Designing a nanobody against a carboxypeptidase regulatory-like domain

The target is a carboxypeptidase regulatory-like domain-containing protein from an unclassified Acidobacteriota bacterium, and the sequence may cover just one domain of it.

Target sequence: MRGVTRTWFVFLLVFLFPGLLPTSSAWAQIATAELNGRVTDESGAVLPGATVTVTQTATGLVRTVVTESTGTYLISNLPTGPYRLEVMLQGFRTYVQTGIVLQVGATPIINAVLASSRSGSSSCRCRAVRSPTSS

The binding site consists mostly of loops, including target residues D41, V46 to P48 and L89 to F92, along with strand residues G49 and V66 to E68. The binder is a nanobody of 115 residues, numbered sequentially along its chain.

Starting sequence: QVQLQESGGGLVQAGGSLRLSCAASGSISGILGWTWYRQAPGKQREWVATMLSSGREYYASSVEGRFTLSRDNAKNTVYLQMNSLKPEDTAVYYCNLITRSGTYWGQGTQVTVSS

The predicted pose of the binder on its target:
């Protein structure tokens, strides 16, 4: 008879103890930051279609975007922490920046200048709205 | 969702010319650029030329001065005019379309340059 009472008391303590654990952190609070910037060649011309890859070096999280027609990019909703940024476009050397540390609500601007790949020259006819060969 | 069709390949003697075409069809919006690659048997795929939506053109040094990009926006088509062809230009030529939503590849067209 009394043994049942003792067992109930022990179970009651175990039940109360889980309530003291950090239940207030049941949400996986995702601290967010953004990266944005502009990608150009060495002459300052914008580079649409360049691939911007960010890697959170602590976790291996990878996000990838392409630059818009203006050469700009935006990567939203990034967890805080350390990042490596890579920018790639065929015919160019890959741009790499390390040591990017994102804090909550940070919106750093990281611009990249891509150098042409070994002996990759540009025969640029720099007019965005017309075909270089048609005029 | 986007389909690419390359054409214009074939057999040509050294010093000859070919014009490759890459026509895009489907739901095409937000074109950012076109890229040509080539791959010879047993070799790595090699970048050849890029035309960005800005109109800027970039060429590999091995083809600069011999190859010329052009486009027809009404047909969503890019062209690669290949002049002064050499046996080392022999490869399968691939078109790649860069869009805001992703990149798309053609199936390739064979170019063979005989001496």
């Amino acid at each position: 008879m009394r043994g049942v009472t003792r067992t109930w008391f022990v179970f009651l303590l175990v039940f109360l103890f889980p309530g003291l654990l950090p239940t207030s952190s049941a949400w996986a609070q995702i601290a967010t930051a953004e990266l944005n910037g502009r990608v150009t060649d060495e002459s300052g011309a914008v580079l649409p279609g360049a691939t911007v890859t960010v890697t959170q070096t602590a976790t291996g999280l990878v996000r990838t975007v392409v630059t818009e027609s203006t050469g700009t990019y935006l990567i939203s909703n990034l967890p805080t922490g350390p990042y490596r940024l890579e920018v790639m476009l065929q015919g160019f050397r890959t741009y790499v920046q390390t040591g990017i540390v994102l804090q909550v609500g940070a919106t750093p601007i990281i611009n990249a200048v891509l150098a042409s790949s070994r002996s990759g020259s540009s025969s640029c006819r720099c007019r965005a709205v017309r075909s270089p060969t048609s005029s | 969702q986007v389909q690419l069709q390359e054409s214009g390949g074939g057999l040509v003697q050294a010093g000859g010319s070919l014009r490759l075409s890459c026509a895009a069809s489907g739901s095409i919006s937000g074109i950012l650029g076109w890229t040509w690659y080539r791959q010879a048997p047993g070799k790595q795929r090699e970048w050849v030329a890029t035309m960005l939506s800005s109109g800027r053109e970039y060429y590999a040094s091995s083809v600069e001065g011999r190859f010329t990009l052009s486009r027809d926006n009404a047909k969503n088509t890019v062209y690669l005019q290949m002049n002064s062809l050499k046996p080392e230009d022999t490869a399968v030529y691939y078109c790649n379309l860069i869009t805001r939503s992703g990149t798309y590849w053609g199936q390739g067209t064979q170019v063979t340059v005989s001496s």

Every structure and outcome here is a prediction, with no experimental measurement behind it. Each trial alters the running best, which at first is the starting design.

Q: Which better describes the L32A variant in CDR1: a stronger predicted binder than the running best, or a weaker one?

A: A much weaker one. The binder's L32 rests against target P48, G49, E68 and S69, whereas the alanine variant has no reliable bound arrangement. A methyl group is probably too small to cover this patch, and leucine stays.

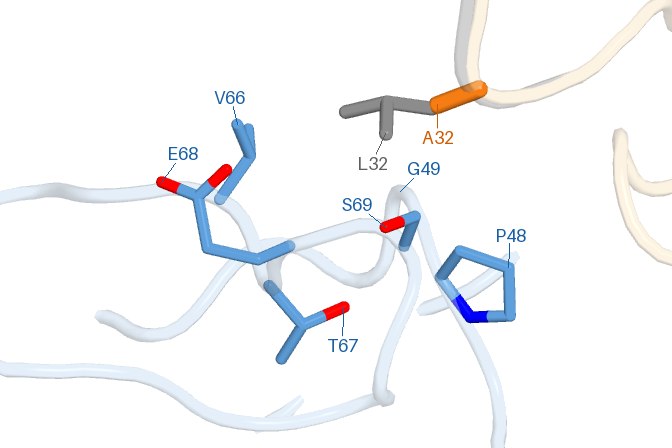
L32A laid onto the earlier pose near target P48, G49, E68 and S69, with the old side chain gray, the new one orange and target residues blue. Throughout, dashed lines are the polar contacts of just the one model drawn; the description keeps to bonds found in a majority of the models.

Q: Is T103N, in CDR3, predicted to gain or lose affinity?

A: Neither; predicted affinity is about the same. The binder shifts on the target, but neither threonine nor asparagine makes a lasting contact, which may be why this polar exchange matters little. It is not kept.

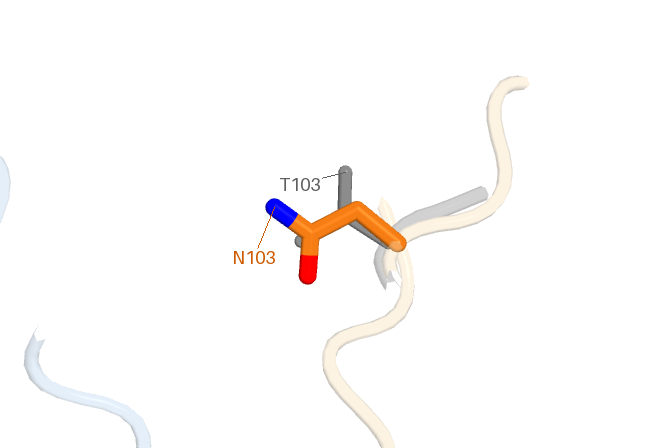
T103N, with no target residue close enough to be drawn.

Q: Is the variant with M51Y and S54F, both in CDR2, worth pursuing for binding?

A: No, it is predicted to bind worse. The binder's M51 has no consistent target contact, and its S54 only grazes target V46 and P48. With both replaced, the placement becomes uncertain. Either aromatic ring might crowd the loop or the interface, but their effects cannot be separated, and both are dropped.

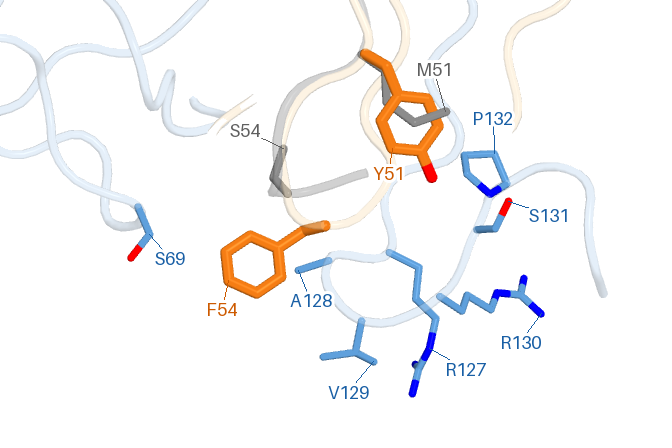
M51Y and S54F laid onto the earlier pose, with target S69 and R127 to P132.

Q: What is G55Y, in CDR2, likely to do to predicted binding?

A: Likely nothing. The binder's glycine brushes target R125 and R127, while tyrosine lies against target V129. There seems to be room for a ring, but the new contact brings no clear benefit, so glycine remains.

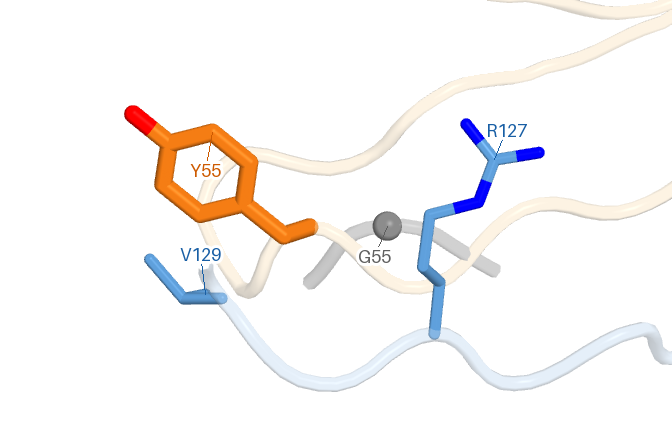
G55Y beside target R127 and V129.

Q: What would you expect R56E and E57L, together in CDR2, to do to binding strength, if anything?

A: They are predicted to weaken it greatly. The binder's R56 forms a salt bridge with target D41, hydrogen-bonds to S43 and leans on A45 and C126, while its E57 only skims target S123 to R125. The variant has no dependable binding position. Placing a negative charge opposite D41 is a plausible cause, though E57L may contribute. Neither is retained.

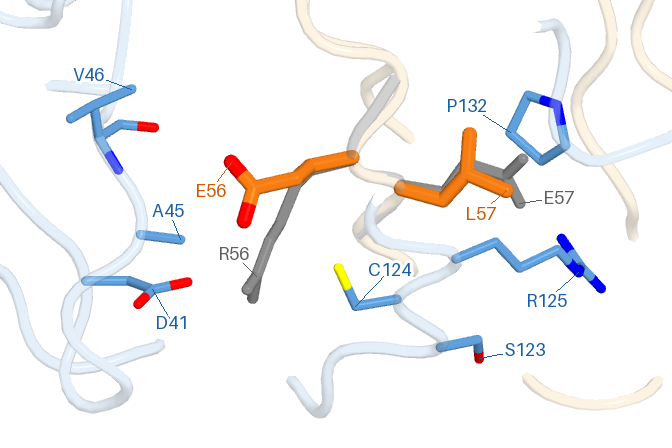
R56E and E57L laid onto the earlier pose near target D41, A45 and S123 to R125.

Q: Does S54T, in CDR2, make a stronger predicted binder or a weaker one?

A: A much stronger one. Where serine hardly reaches target V46 and P48, threonine sits against P48. Its extra methyl group plausibly fills a small gap beside the proline ring, a space that may not suit the far larger phenylalanine tried earlier. S54T enters the running best.

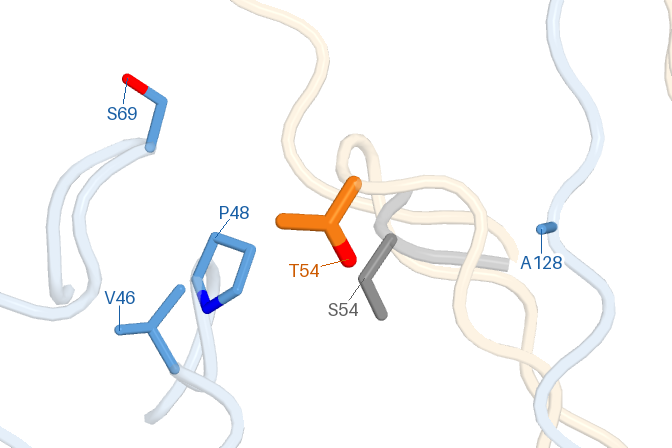
S54T with target V46, P48, S69 and A128.

Q: Does the Y58F variant in CDR2 gain or lose predicted affinity?

A: It loses a great deal. The binder's Y58 hydrogen-bonds to target D41 and nestles against L47, F92 and C124. Phenylalanine lacks only the hydroxyl, yet no convincing complex emerges. This suggests that the position needs a polar attachment and that a ring alone is insufficient. The running best is unchanged.

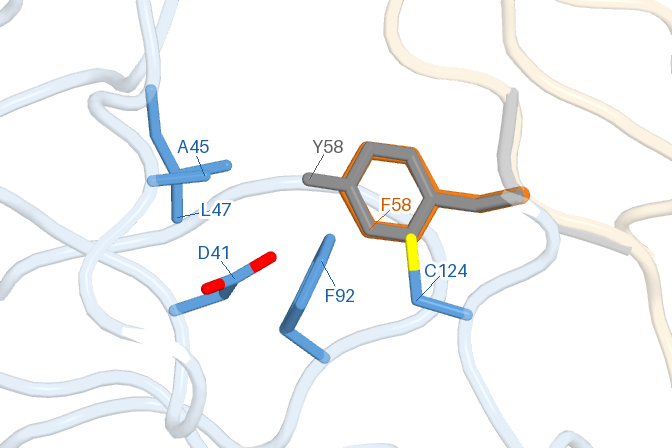
Y58F laid onto the earlier pose among target D41, L47, F92 and C124.

Q: Is L32W in CDR1, combined with R56V in CDR2, worth pursuing?

A: No, predicted binding is far worse. The binder's L32 covers target P48, G49 and S69, and its R56 pairs with target D41 while also contacting S43, A45 and C126. The variant cannot be placed with confidence. Tryptophan may be too bulky, and valine cannot form a salt bridge, so either could be responsible. Both are discarded.

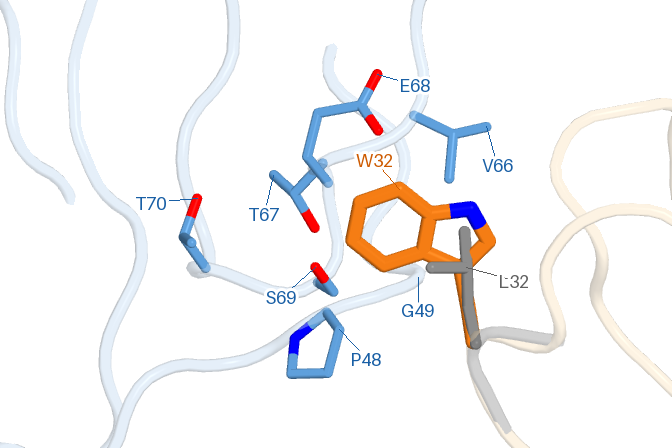
L32W laid onto the earlier pose beside target P48, G49 and V66 to T70.

Q: What are Y58T in CDR2 and I98T in CDR3 likely to do to binding?

A: They are predicted to enhance it. The binder's position 58 gives up the tyrosine's hydrogen bond to target D41, and threonine instead bonds to the backbone of target Q90 and lies against G91 and F92. At binder position 98, isoleucine's packing against target G49 gives way to faint contact with G49 and V66.

The binder also shifts. Its R56 gains contact with target F92 but loses the bond to S43, its Y37 leaves target Q90, and its L52 leaves target L47. Threonine may succeed at position 58 because, unlike phenylalanine, it retains a hydroxyl, but neither replacement can be credited alone. Both are carried forward.

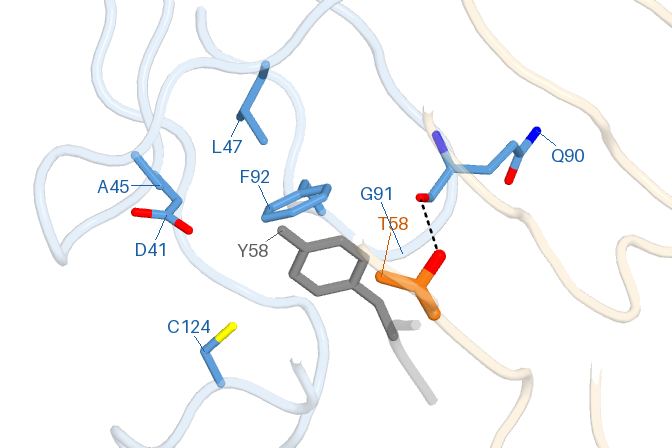
Y58T with target D41, L47 and Q90 to F92.

Q: What effect on binding strength, if any, would you expect from G33A in CDR1?

A: It is predicted to strengthen binding. The binder repositions, yet neither glycine nor alanine holds a target contact, so the contacts do not explain the gain. Alanine might steady the loop next to the binder's L32. G33A joins the running best.

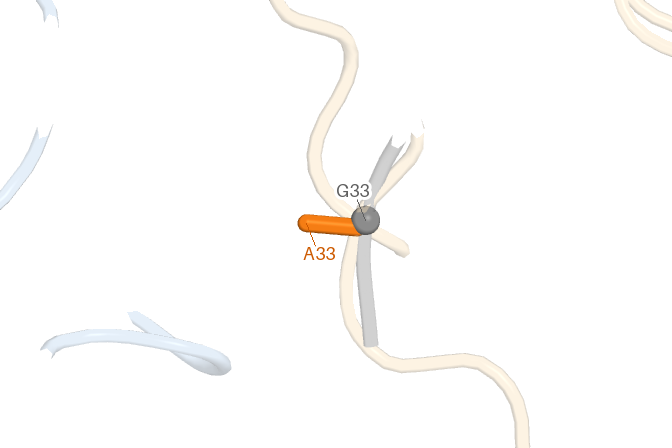
G33A, with no target residue near enough to appear.

Q: Which describes the L32E variant in CDR1: a stronger predicted binder or a weaker one?

A: A far weaker one. The binder's L32 now rests on target G49, E68 and S69, and with glutamate no credible complex is found. Glutamate is similar in size but puts a negative charge near E68. Together with the alanine result, this suggests a need for both bulk and nonpolar character. Leucine is kept.

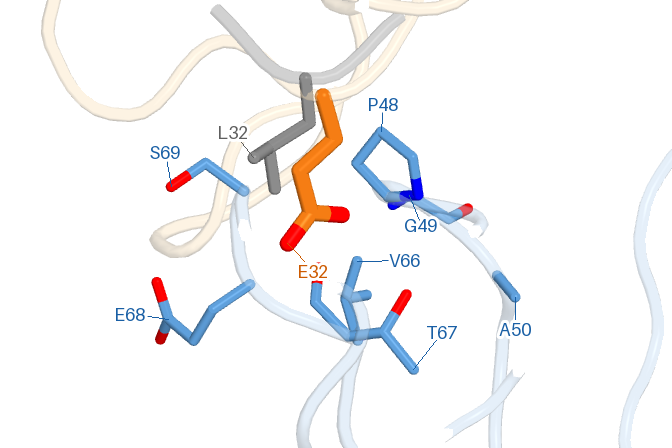
L32E laid onto the earlier pose near target G49, E68 and S69.

Q: Do L32N in CDR1 and T58K in CDR2 together raise or lower predicted affinity?

A: They lower it sharply, leaving the binding position unresolved. Asparagine brings a polar amide to the leucine's patch on target G49, E68 and S69. Lysine puts a long, charged side chain where threonine fits against target Q90, G91 and F92. Either mismatch could account for the loss, and neither replacement is adopted.

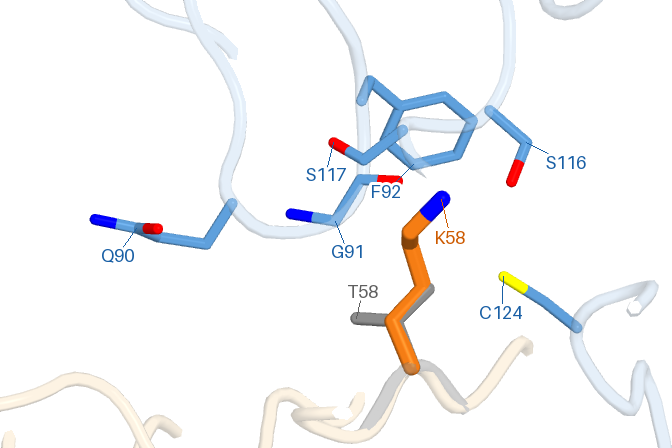
T58K laid onto the earlier pose beside target Q90, G91 and F92.

Q: Is the CDR2 pair L52K and R56V worth pursuing for binding?

A: No, it is predicted to bind much worse. The binder's L52 touches nonpolar target residues P48 and L89, while its R56 pairs with target D41 and lies on F92. The variant has no trustworthy pose. It adds a charge at a hydrophobic contact and removes a salt bridge, so the cause is ambiguous. The running best stands.

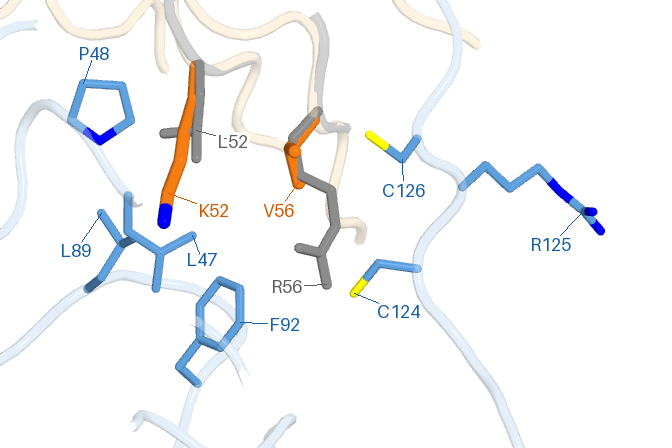
L52K and R56V laid onto the earlier pose near target P48, L89 and F92.

Q: What is Y59D, in CDR2, likely to do to predicted binding?

A: Likely little or nothing. Tyrosine has no regular target contact, whereas aspartate forms a salt bridge with target R118. As the pose shifts, the binder's E64 also pairs with and packs against R118. These attractions may merely offset the cost of taking charged groups out of water. Y59D is left out.

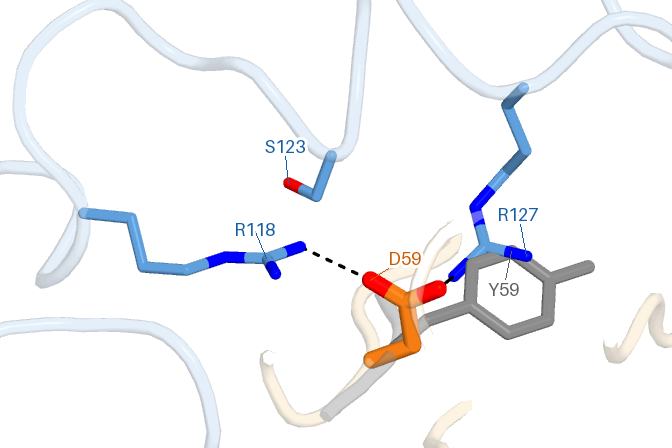
Y59D with target R118, S123 and R127.

Q: How would you expect L52Q, in CDR2, to affect binding strength, if at all?

A: It is predicted to weaken binding severely. Leucine's contact with target P48 and L89 gives way to an uncertain placement. Glutamine is uncharged, so polarity alone may be enough to spoil this contact, a reading that also fits the lysine variant. Leucine remains.

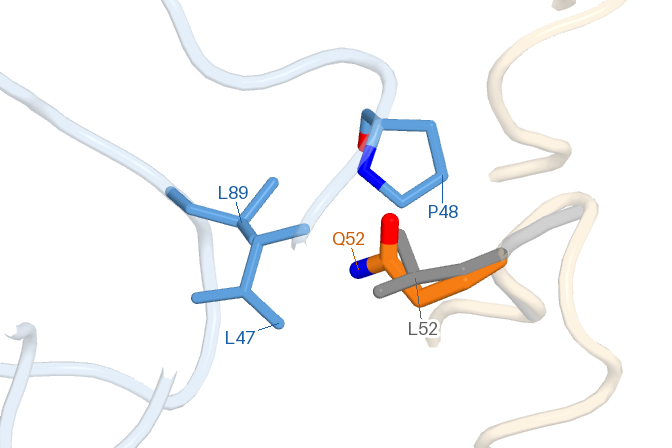
L52Q laid onto the earlier pose beside target L47, P48 and L89.

The best design overall carries G33A, S54T, Y58T and I98T. It is predicted to bind far better than the starting design, and its interface is modelled with confidence.

Final sequence: QVQLQESGGGLVQAGGSLRLSCAASGSISGILAWTWYRQAPGKQREWVATMLSTGRETYASSVEGRFTLSRDNAKNTVYLQMNSLKPEDTAVYYCNLTTRSGTYWGQGTQVTVSS

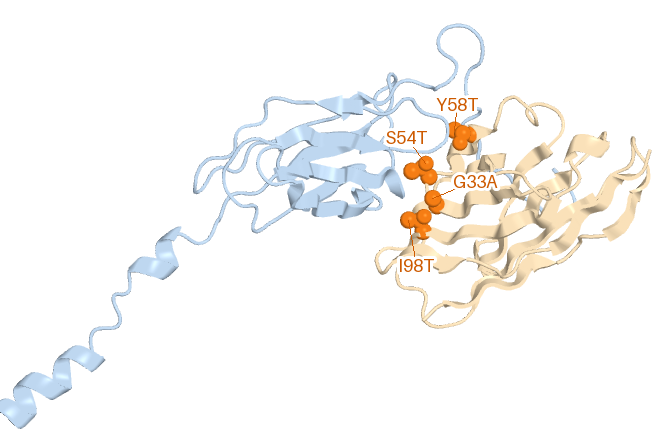
The whole final complex, with the target pale blue, the binder pale orange and the side chains that differ from the start as orange spheres.

For this target, the predictions favor medium-sized nonpolar side chains at binder positions 32 and 52: one leucine over target G49, E68 and S69, and another against P48 and L89. They favor threonine at binder position 54 beside target P48, and alanine at 33, which seems to act indirectly. At binder position 58 they favor a side chain able to hydrogen-bond, with threonine at the target's Q90 to F92 loop doing best when accompanied by T98.

The modelled interface also relies on binder R56 pairing with target D41, although R56 is only ever replaced alongside another residue. Binder R100 pairs with target E68, and framework W47 lies against target Q90 and G91, but no trial tests either.

The predictions argue against shrinking L32, making position 32 or 52 polar or charged, putting phenylalanine at 58 and, less conclusively, giving up the arginine at 56. Extra contacts from positions 55 and 59 bring no clear predicted gain.